# Designing a minibinder for a DUF6883 protein

The target is a DUF6883 domain-containing protein from Candidatus Nitrospira nitrosa.

Target sequence: MKLPAETVISVEKLVRYLLVPQLRWDKSSFLRQAGYELNNAVHHLRDLREQILPLDVALLERNQFGQYYEIRGALTGPNGNILSVRTIWMTEHLSGITKFITLIPDSRRAL

Starting binder sequence: QIFSKEEAFDIYDQFFEEVRERFPDASELAFYGAQDLFFDLLENKDSFSKERLRRIFEKLSEVFPDDEALLELAERLLNQ

Backbone model:
């Protein structure tokens, strides 16, 4: 099963959340290993859309917000380095819109 | 008083750190959903009145049990 090609990926979420250093749950240092920084957020959006979004999903739980999905995959960044990632997506109950939620380092190897 | 976008996210982070402590059994996916709702409620604005932020945190509190205590928390954080 795959998510829709028109799935929403927010540039603002990339700029504000994933690429900015945080005291807790910091994603920016992990993403920087593949060359993702604030000045290339559009490249990050393109890589997620082209490399991760087309992959098969795993069904996660449903809650008051919507139906969640996970995509595990390899994300090749602008410097050529490859990150192993778990990406979280949701189809919102009220709107029916599918959108990107967050990205987590994937420490497990694919089996 | 006018809050910047950065100040709004600082208050958000403080608010949800305490929510996580209060509801340790809540699914992480529920917190991801609440964060996404916060992004939506900001509506790409760069500055916020205290009253606007109060309304945003009221909506965020409604998605968790015991929202009365969360409303008191939000008010305290907005007045610090």
């Amino acid at each position: 099963m795959k998510l829709p090609a028109e799935t929403v990926i927010s540039v603002e979420k990339l700029v504000r959340y994933l690429l900015v250093p945080q005291l807790r749950w910091d994603k920016s240092s992990f993403l920087r290993q593949a060359g993702y920084e604030l000045n290339n957020a559009v490249h990050h959006l393109r890589d997620l859309r082209e490399q991760i979004l087309p992959l098969d999903v795993a069904l996660l739980e449903r809650n008051q917000f919507g139906q969640y999905y996970e995509i595990r995959g390899a994300l090749t960044g602008p410097n050529g380095n490859i990150l192993s990632v778990r990406t979280i997506w949701m189809t919102e109950h009220l709107s029916g819109i599918t959108k990107f939620i967050t990205l987590i380092p994937d420490s497990r190897r694919a089996l | 008083q006018i809050f910047s976008k950065e100040e709004a996210f600082d208050i958000y982070d403080q608010f949800f750190e305490e929510v996580r402590e209060r509801f340790p059994d809540a699914s992480e996916l529920a917190f991801y959903g609440a964060q996404d709702l916060f992004f939506d409620l900001l509506e790409n604005k760069d500055s916020f009145s205290k009253e606007r932020l109060r309304r945003i945190f009221e909506k965020l509190s409604e998605v968790f049990p015991d929202d009365e205590a969360l409303l008191e928390l939000a008010e305290r954080l907005l007045n610090q």

All structures and binding effects here are computed, and only experiments could confirm them.

## E6D and L29Y

Binder E6, in helix 1, has no steady target contact, while L29, in helix 2, rests against target L60, E61 and Y68. What happens with a shorter acid at 6 and tyrosine at 29?

Predicted binding is improved, and this becomes the working design. D6 forms a salt bridge with target R16. Y29 keeps leucine's contacts and adds a backbone hydrogen bond with target N63. Either replacement could be responsible.

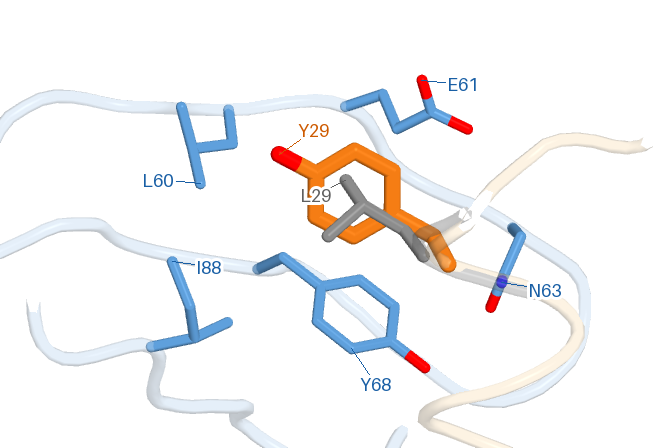
Binder L29Y, old side chain gray and new orange, with target L60, E61, N63 and Y68 in blue. Only one of the repeated predictions is pictured each time, with dashes for its possible hydrogen bonds; some don't hold up in repeat predictions, and the text doesn't count them.

## R20K and F39Y

Binder R20 lies against target W25, and binder F39 against target E12, K13, R16 and Y17. How do two conservative replacements fare?

They bring a large predicted loss and are dropped. The model cannot place the binder reliably, so contacts offer no explanation.

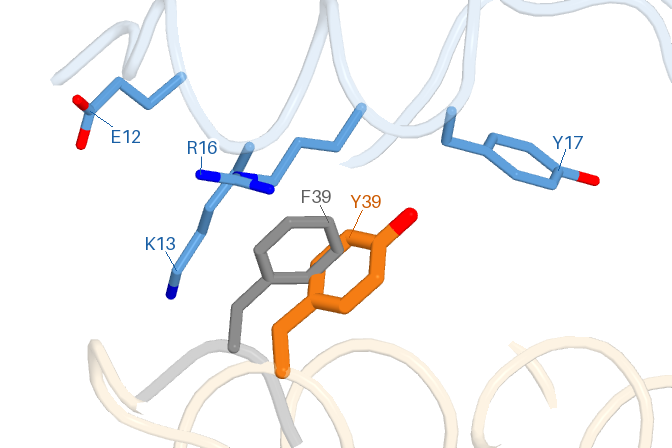
Binder F39Y beside target E12, K13, R16 and Y17.

## F9Y and D40N

Binder F9 touches target R16 and Y17, while binder D40 pairs with target K99 near the acidic E92. What comes of adding a hydroxyl to the ring and neutralizing D40?

The design is much less likely to bind, by the model, and has no dependable pose. Losing the salt bridge or crowding the ring might be the cause.

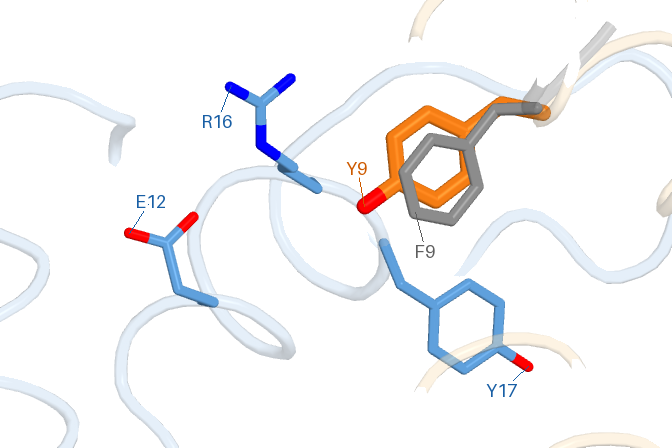
Binder F9Y with target E12, R16 and Y17.

## D36N and N44G

In helix 2, binder D36 forms salt bridges with target K13 and K99 and touches I101, close to E92. The binder's loop residue N44 has no steady partner. What do an amide at 36 and glycine at 44 do?

The pair is predicted to be beneficial and joins the working design. N36 gives up the salt bridges, contacts target M90 and hydrogen-bonds to E92, while G44 stays off the interface. Turning repulsion from E92 into a hydrogen bond is a plausible reason, though the loop change may contribute.

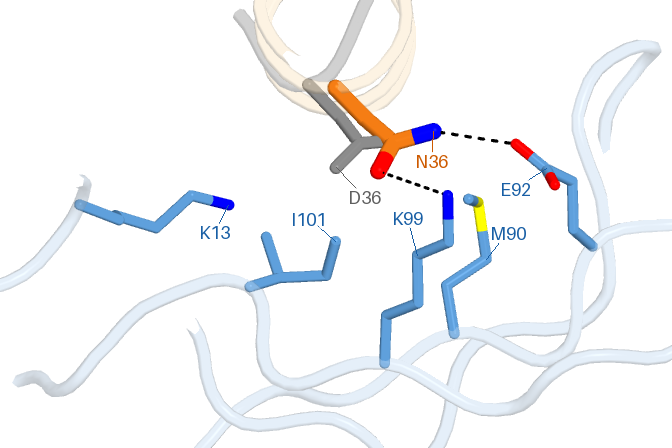
Binder D36N among target K13, M90, E92, K99 and I101.

## D13F and E17D

Along helix 1, binder D13 touches and hydrogen-bonds to target Y17, and binder E17 grazes target R24. How does the design respond to a ring at 13 and a shorter acid at 17?

Predicted binding is sharply reduced, with no reliable placement. Phenylalanine cannot make aspartate's side-chain hydrogen bond, which may be part of the cost.

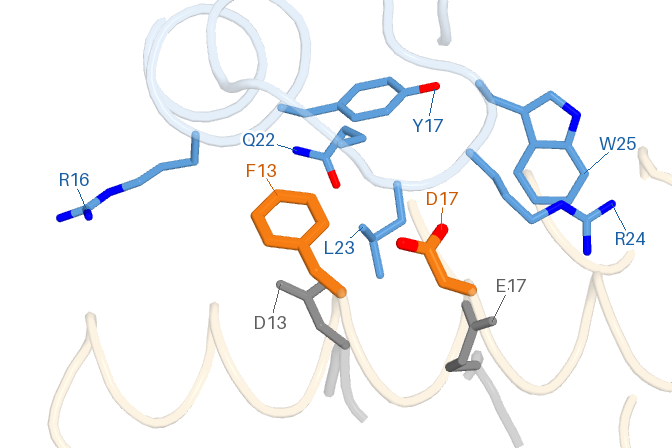
Binder D13F and E17D near target Y17, Q22, R24 and W25.

## D6E and Y29L

Binder D6 pairs with target R16, and binder Y29 covers target L60, E61 and Y68. What if both starting residues return, now that N36 and G44 are present?

The result is a large predicted loss. E6 only brushes target R16, and L29 misses target L60, although the backbone hydrogen bonds survive. The salt bridge, the broader packing or both probably matter, and D6 and Y29 stay.

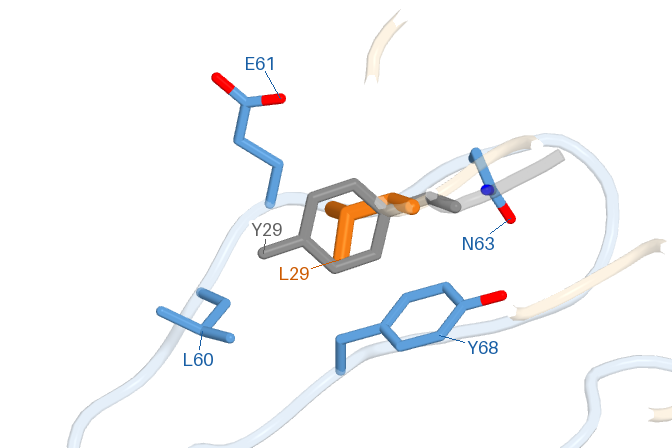
Binder Y29L against target L60, E61, N63 and Y68.

## F9H and Y12W

Binder F9 and Y12 both lean on target Y17, with F9 also reaching target R16. What follows from changing both rings?

The design is less likely to bind, by the model. H9 hydrogen-bonds to target R16 and Y17, but W12 hardly reaches Y17 and binder D13 stops packing against it. The new bonds apparently do not repay the poorer fit.

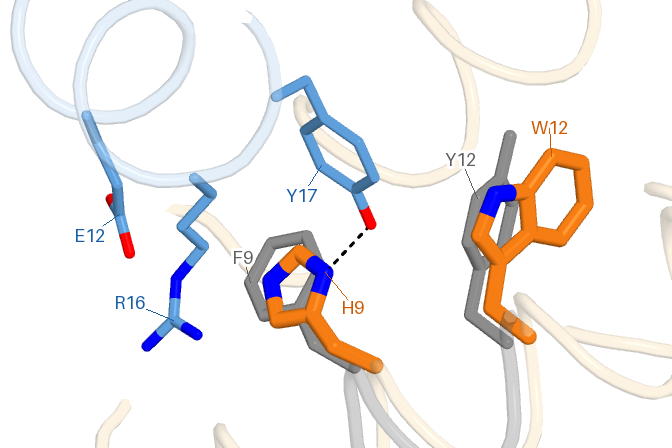
Binder F9H and Y12W with target E12, R16 and Y17.

## E17R and Y29F

Binder E17 skims target R24, while binder Y29 sits on target L60, E61 and Y68. What is the effect of reversing the charge and removing the hydroxyl?

It is predicted to be deleterious. R17 has no steady contact, and F29 keeps all of tyrosine's partners. Repulsion from target R24 or the missing hydroxyl could be responsible, but the contacts do not settle it.

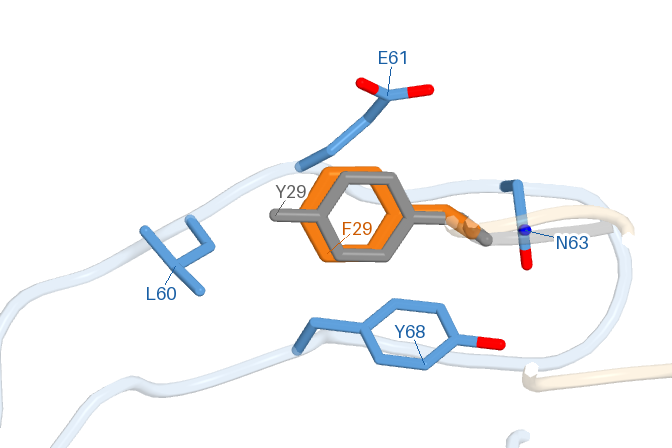
Binder Y29F beside target L60, E61, N63 and Y68.

## E21D and S61A

Neither binder E21, in helix 1, nor S61, in helix 3, touches the target steadily. What does trimming both do?

Predicted binding is essentially unchanged, and the working design stays as it is. D21 gains a salt bridge with target R24, perhaps worth little because water competes for both charges.

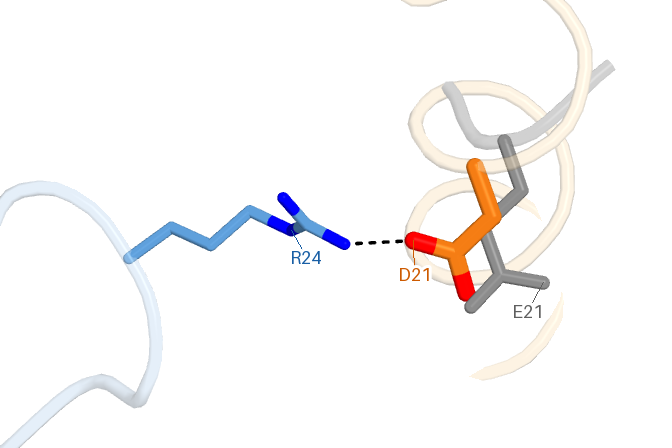
Binder E21D with target R24.

## D13N and E17N

Binder D13 hydrogen-bonds to target Y17, and binder E17 lies just within reach of target R24. How do neutral amides serve here?

The model finds this design less likely to bind. N13 leaves target Y17 and grazes Q22, while N17 brushes target R24 and W25. Binder F9 and F39 also lose their packing with Y17, suggesting that the cluster around this target ring loosens.

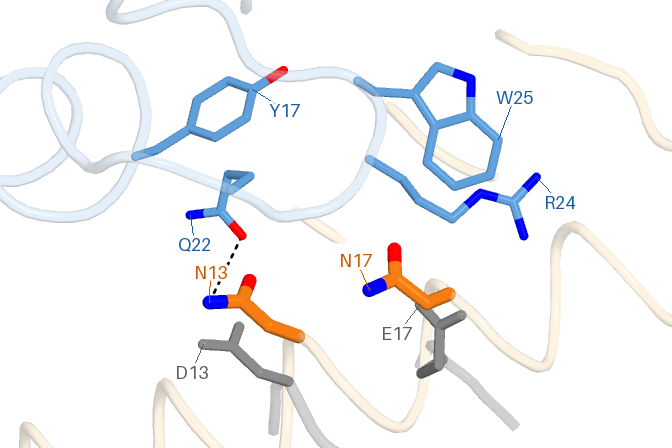
Binder D13N and E17N with target Y17, Q22, R24 and W25.

## Y12W and R20Y

Binder Y12 rests on target Y17, and binder R20 now makes only glancing contact with target R24 and W25. What happens with bulky aromatics at both positions?

Predicted binding is reduced. Y20 settles against target R24 and W25, but W12 has no steady contact, and binder D13 stops packing on target Y17. As in the earlier W12 design, disturbance around Y17 may outweigh the added contacts.

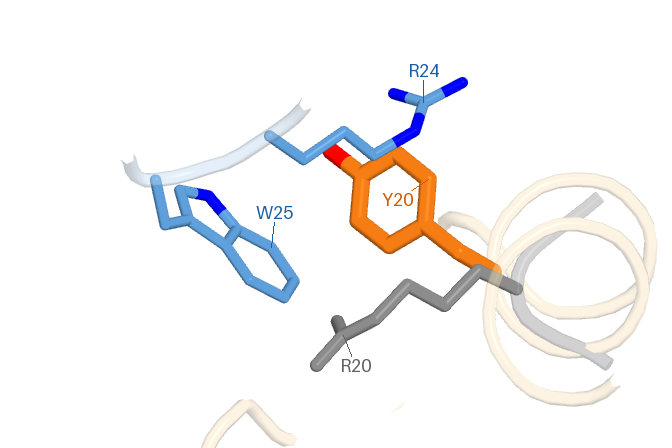
Binder R20Y next to target R24 and W25.

## R20M and Y32H

Binder R20 skims target R24 and W25, while Y32, in helix 2, nestles among target Y68, I88, I101 and T102. How do methionine and histidine compare?

Together they are predicted to be strongly deleterious. M20 lies against target R24 and W25. H32 keeps target I101 and T102 and reaches Y17 but loses Y68 and I88, and binder F9 and D13 let go of Y17. The smaller, more polar ring may fill this largely hydrophobic patch poorly.

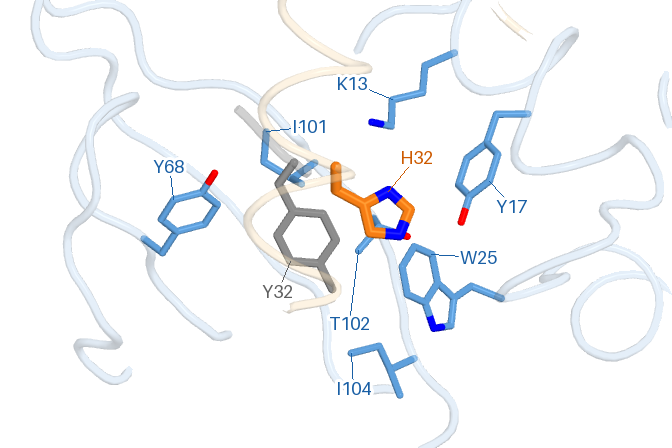
Binder Y32H among target Y17, Y68, I101 and T102.

## A30L and E62S

Binder A30, in helix 2, lightly touches target N63 and F65, while binder E62, in helix 3, has no steady partner. What results from enlarging the first and removing the charge of the second?

There is a predicted gain, and both replacements enter the working design. L30 only grazes target N63, Q64 and F65, and S62 makes no steady contact. Leucine may shelter F65 a little, but the contacts do not clearly explain the gain.

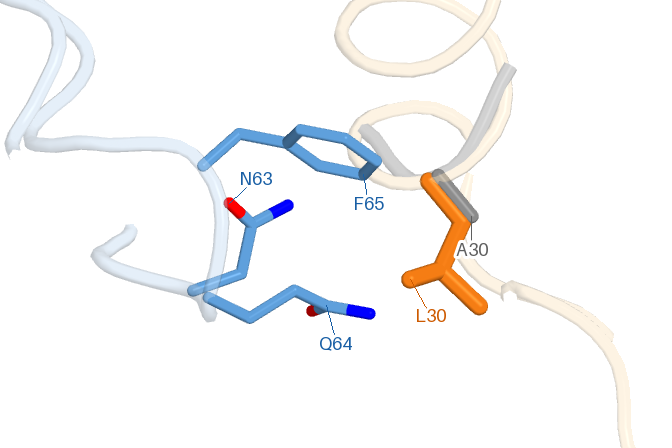
Binder A30L near target N63, Q64 and F65.

## L30F and Q35L

Binder L30 brushes target N63, Q64 and F65, and binder Q35 lies against target Y17. What about a ring at 30 and a nonpolar side chain at 35?

Predicted binding is greatly reduced, and no trustworthy pose emerges. Phenylalanine may be too bulky, or position 35 may need its polar amide.

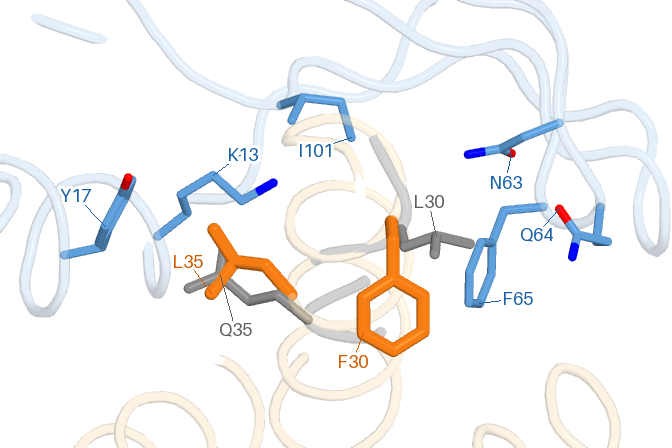
Binder L30F and Q35L with target Y17, N63, Q64 and F65.

## R20Q and Y29F

In the working design, R20 rests on target W25, and Y29 on target L60, E61 and Y68. How does phenylalanine at 29 fare alongside glutamine at 20?

This design is far less likely to bind, by the model. Q20 hydrogen-bonds to target R24 and F29 adds target I88, but target Y17 loses binder F9's packing and D13's hydrogen bond, which may be the greater cost. Both F29 designs lose ground, hinting that the hydroxyl matters, though neither isolates it.

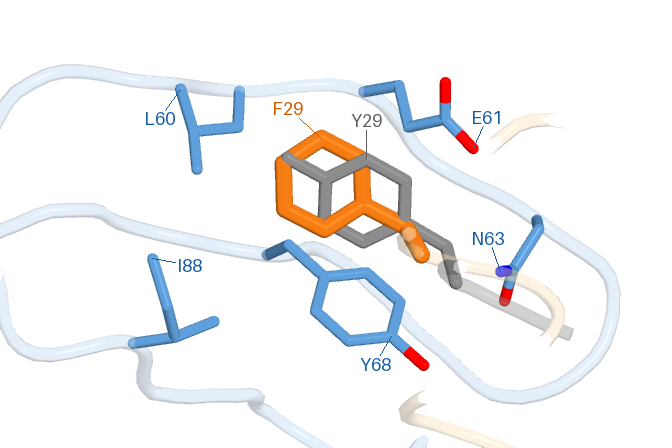
Binder Y29F with target L60, E61, N63, Y68 and I88.

## Y32R and F39Q

Binder Y32 contacts target Y68, I88, I101 and T102, and binder F39 contacts target E12, K13 and Y17. What happens when flexible polar side chains take their places?

A large predicted loss follows, with the binder's position uncertain. Removing both rings probably strips away much of helix 2's packing.

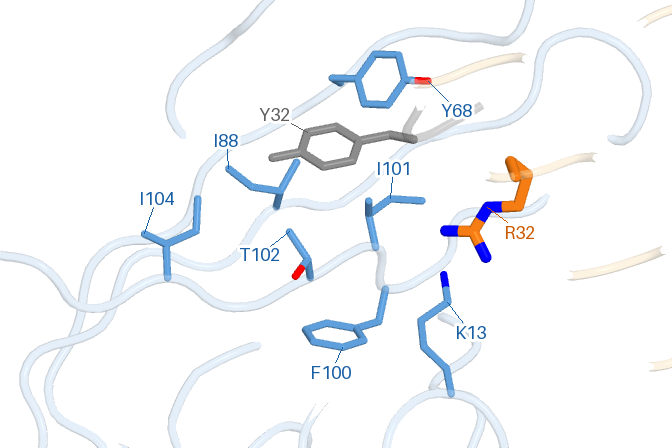
Binder Y32R, laid onto the working design's pose, with target Y68, I88, I101 and T102.

## E21Q and S27T

Binder E21 just reaches target R24, and S27, in the loop before helix 2, grazes target E61. What do an amide and an extra methyl group change?

They are predicted to be strongly deleterious and leave no reliable pose. The light contacts of the old residues do not explain so large an effect.

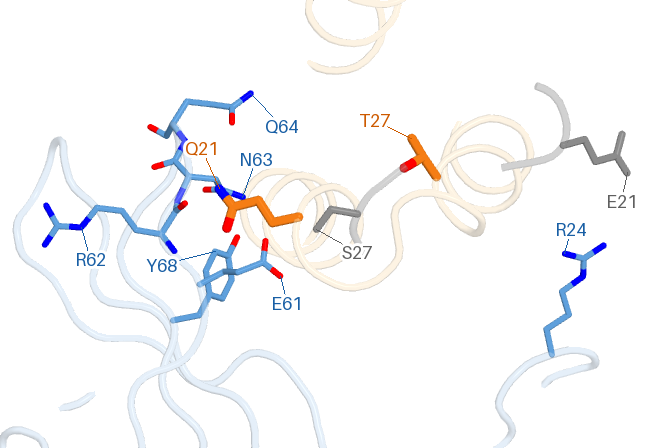
Binder E21Q and S27T, laid onto the working design's pose, near target R24, E61 and N63.

## E6D, L29Y, A30L, D36N, N44G and E62S together

The best design carries these six replacements and is far more likely to bind than the starting one, by the model.

Final binder sequence: QIFSKDEAFDIYDQFFEEVRERFPDASEYLFYGAQNLFFDLLEGKDSFSKERLRRIFEKLSSVFPDDEALLELAERLLNQ

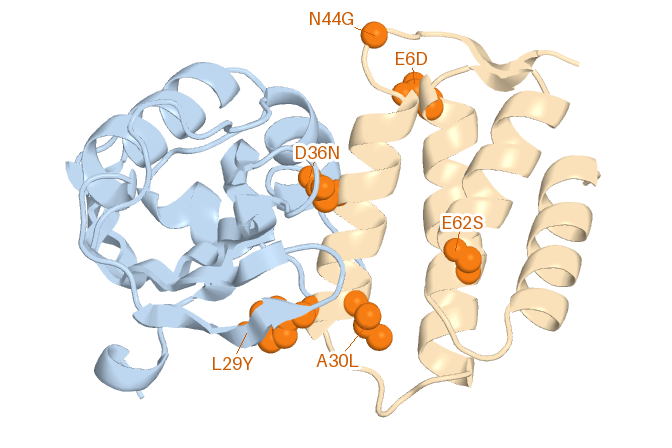
The final complex, with the target pale blue, the binder pale orange and the replaced side chains as orange spheres.

On helix 1, the predictions favor phenylalanine at 9 and aspartate at 13 against target Y17. Complementary charges sit alongside, with binder K5 facing target E12 and binder D6 facing target R16, while binder R20 rests on target W25.

On helix 2, they favor tyrosines at 29 and 32 to cover target L60, Y68, I88 and I101, with binder Q35 and F39 completing the group around target Y17. A neutral amide appears to suit position 36, beside target E92, while binder D40 keeps a salt bridge with target K99. Nonpolar side chains at binder positions 30, 37 and, in helix 3, 63 lie around target F65.

The predictions disfavor loosening the contacts around target Y17, exchanging interface rings for smaller or more polar side chains, and gaining contacts at target R24 and W25 at the expense of those at Y17. Because the replacements come in pairs, each preference for a single position remains an inference.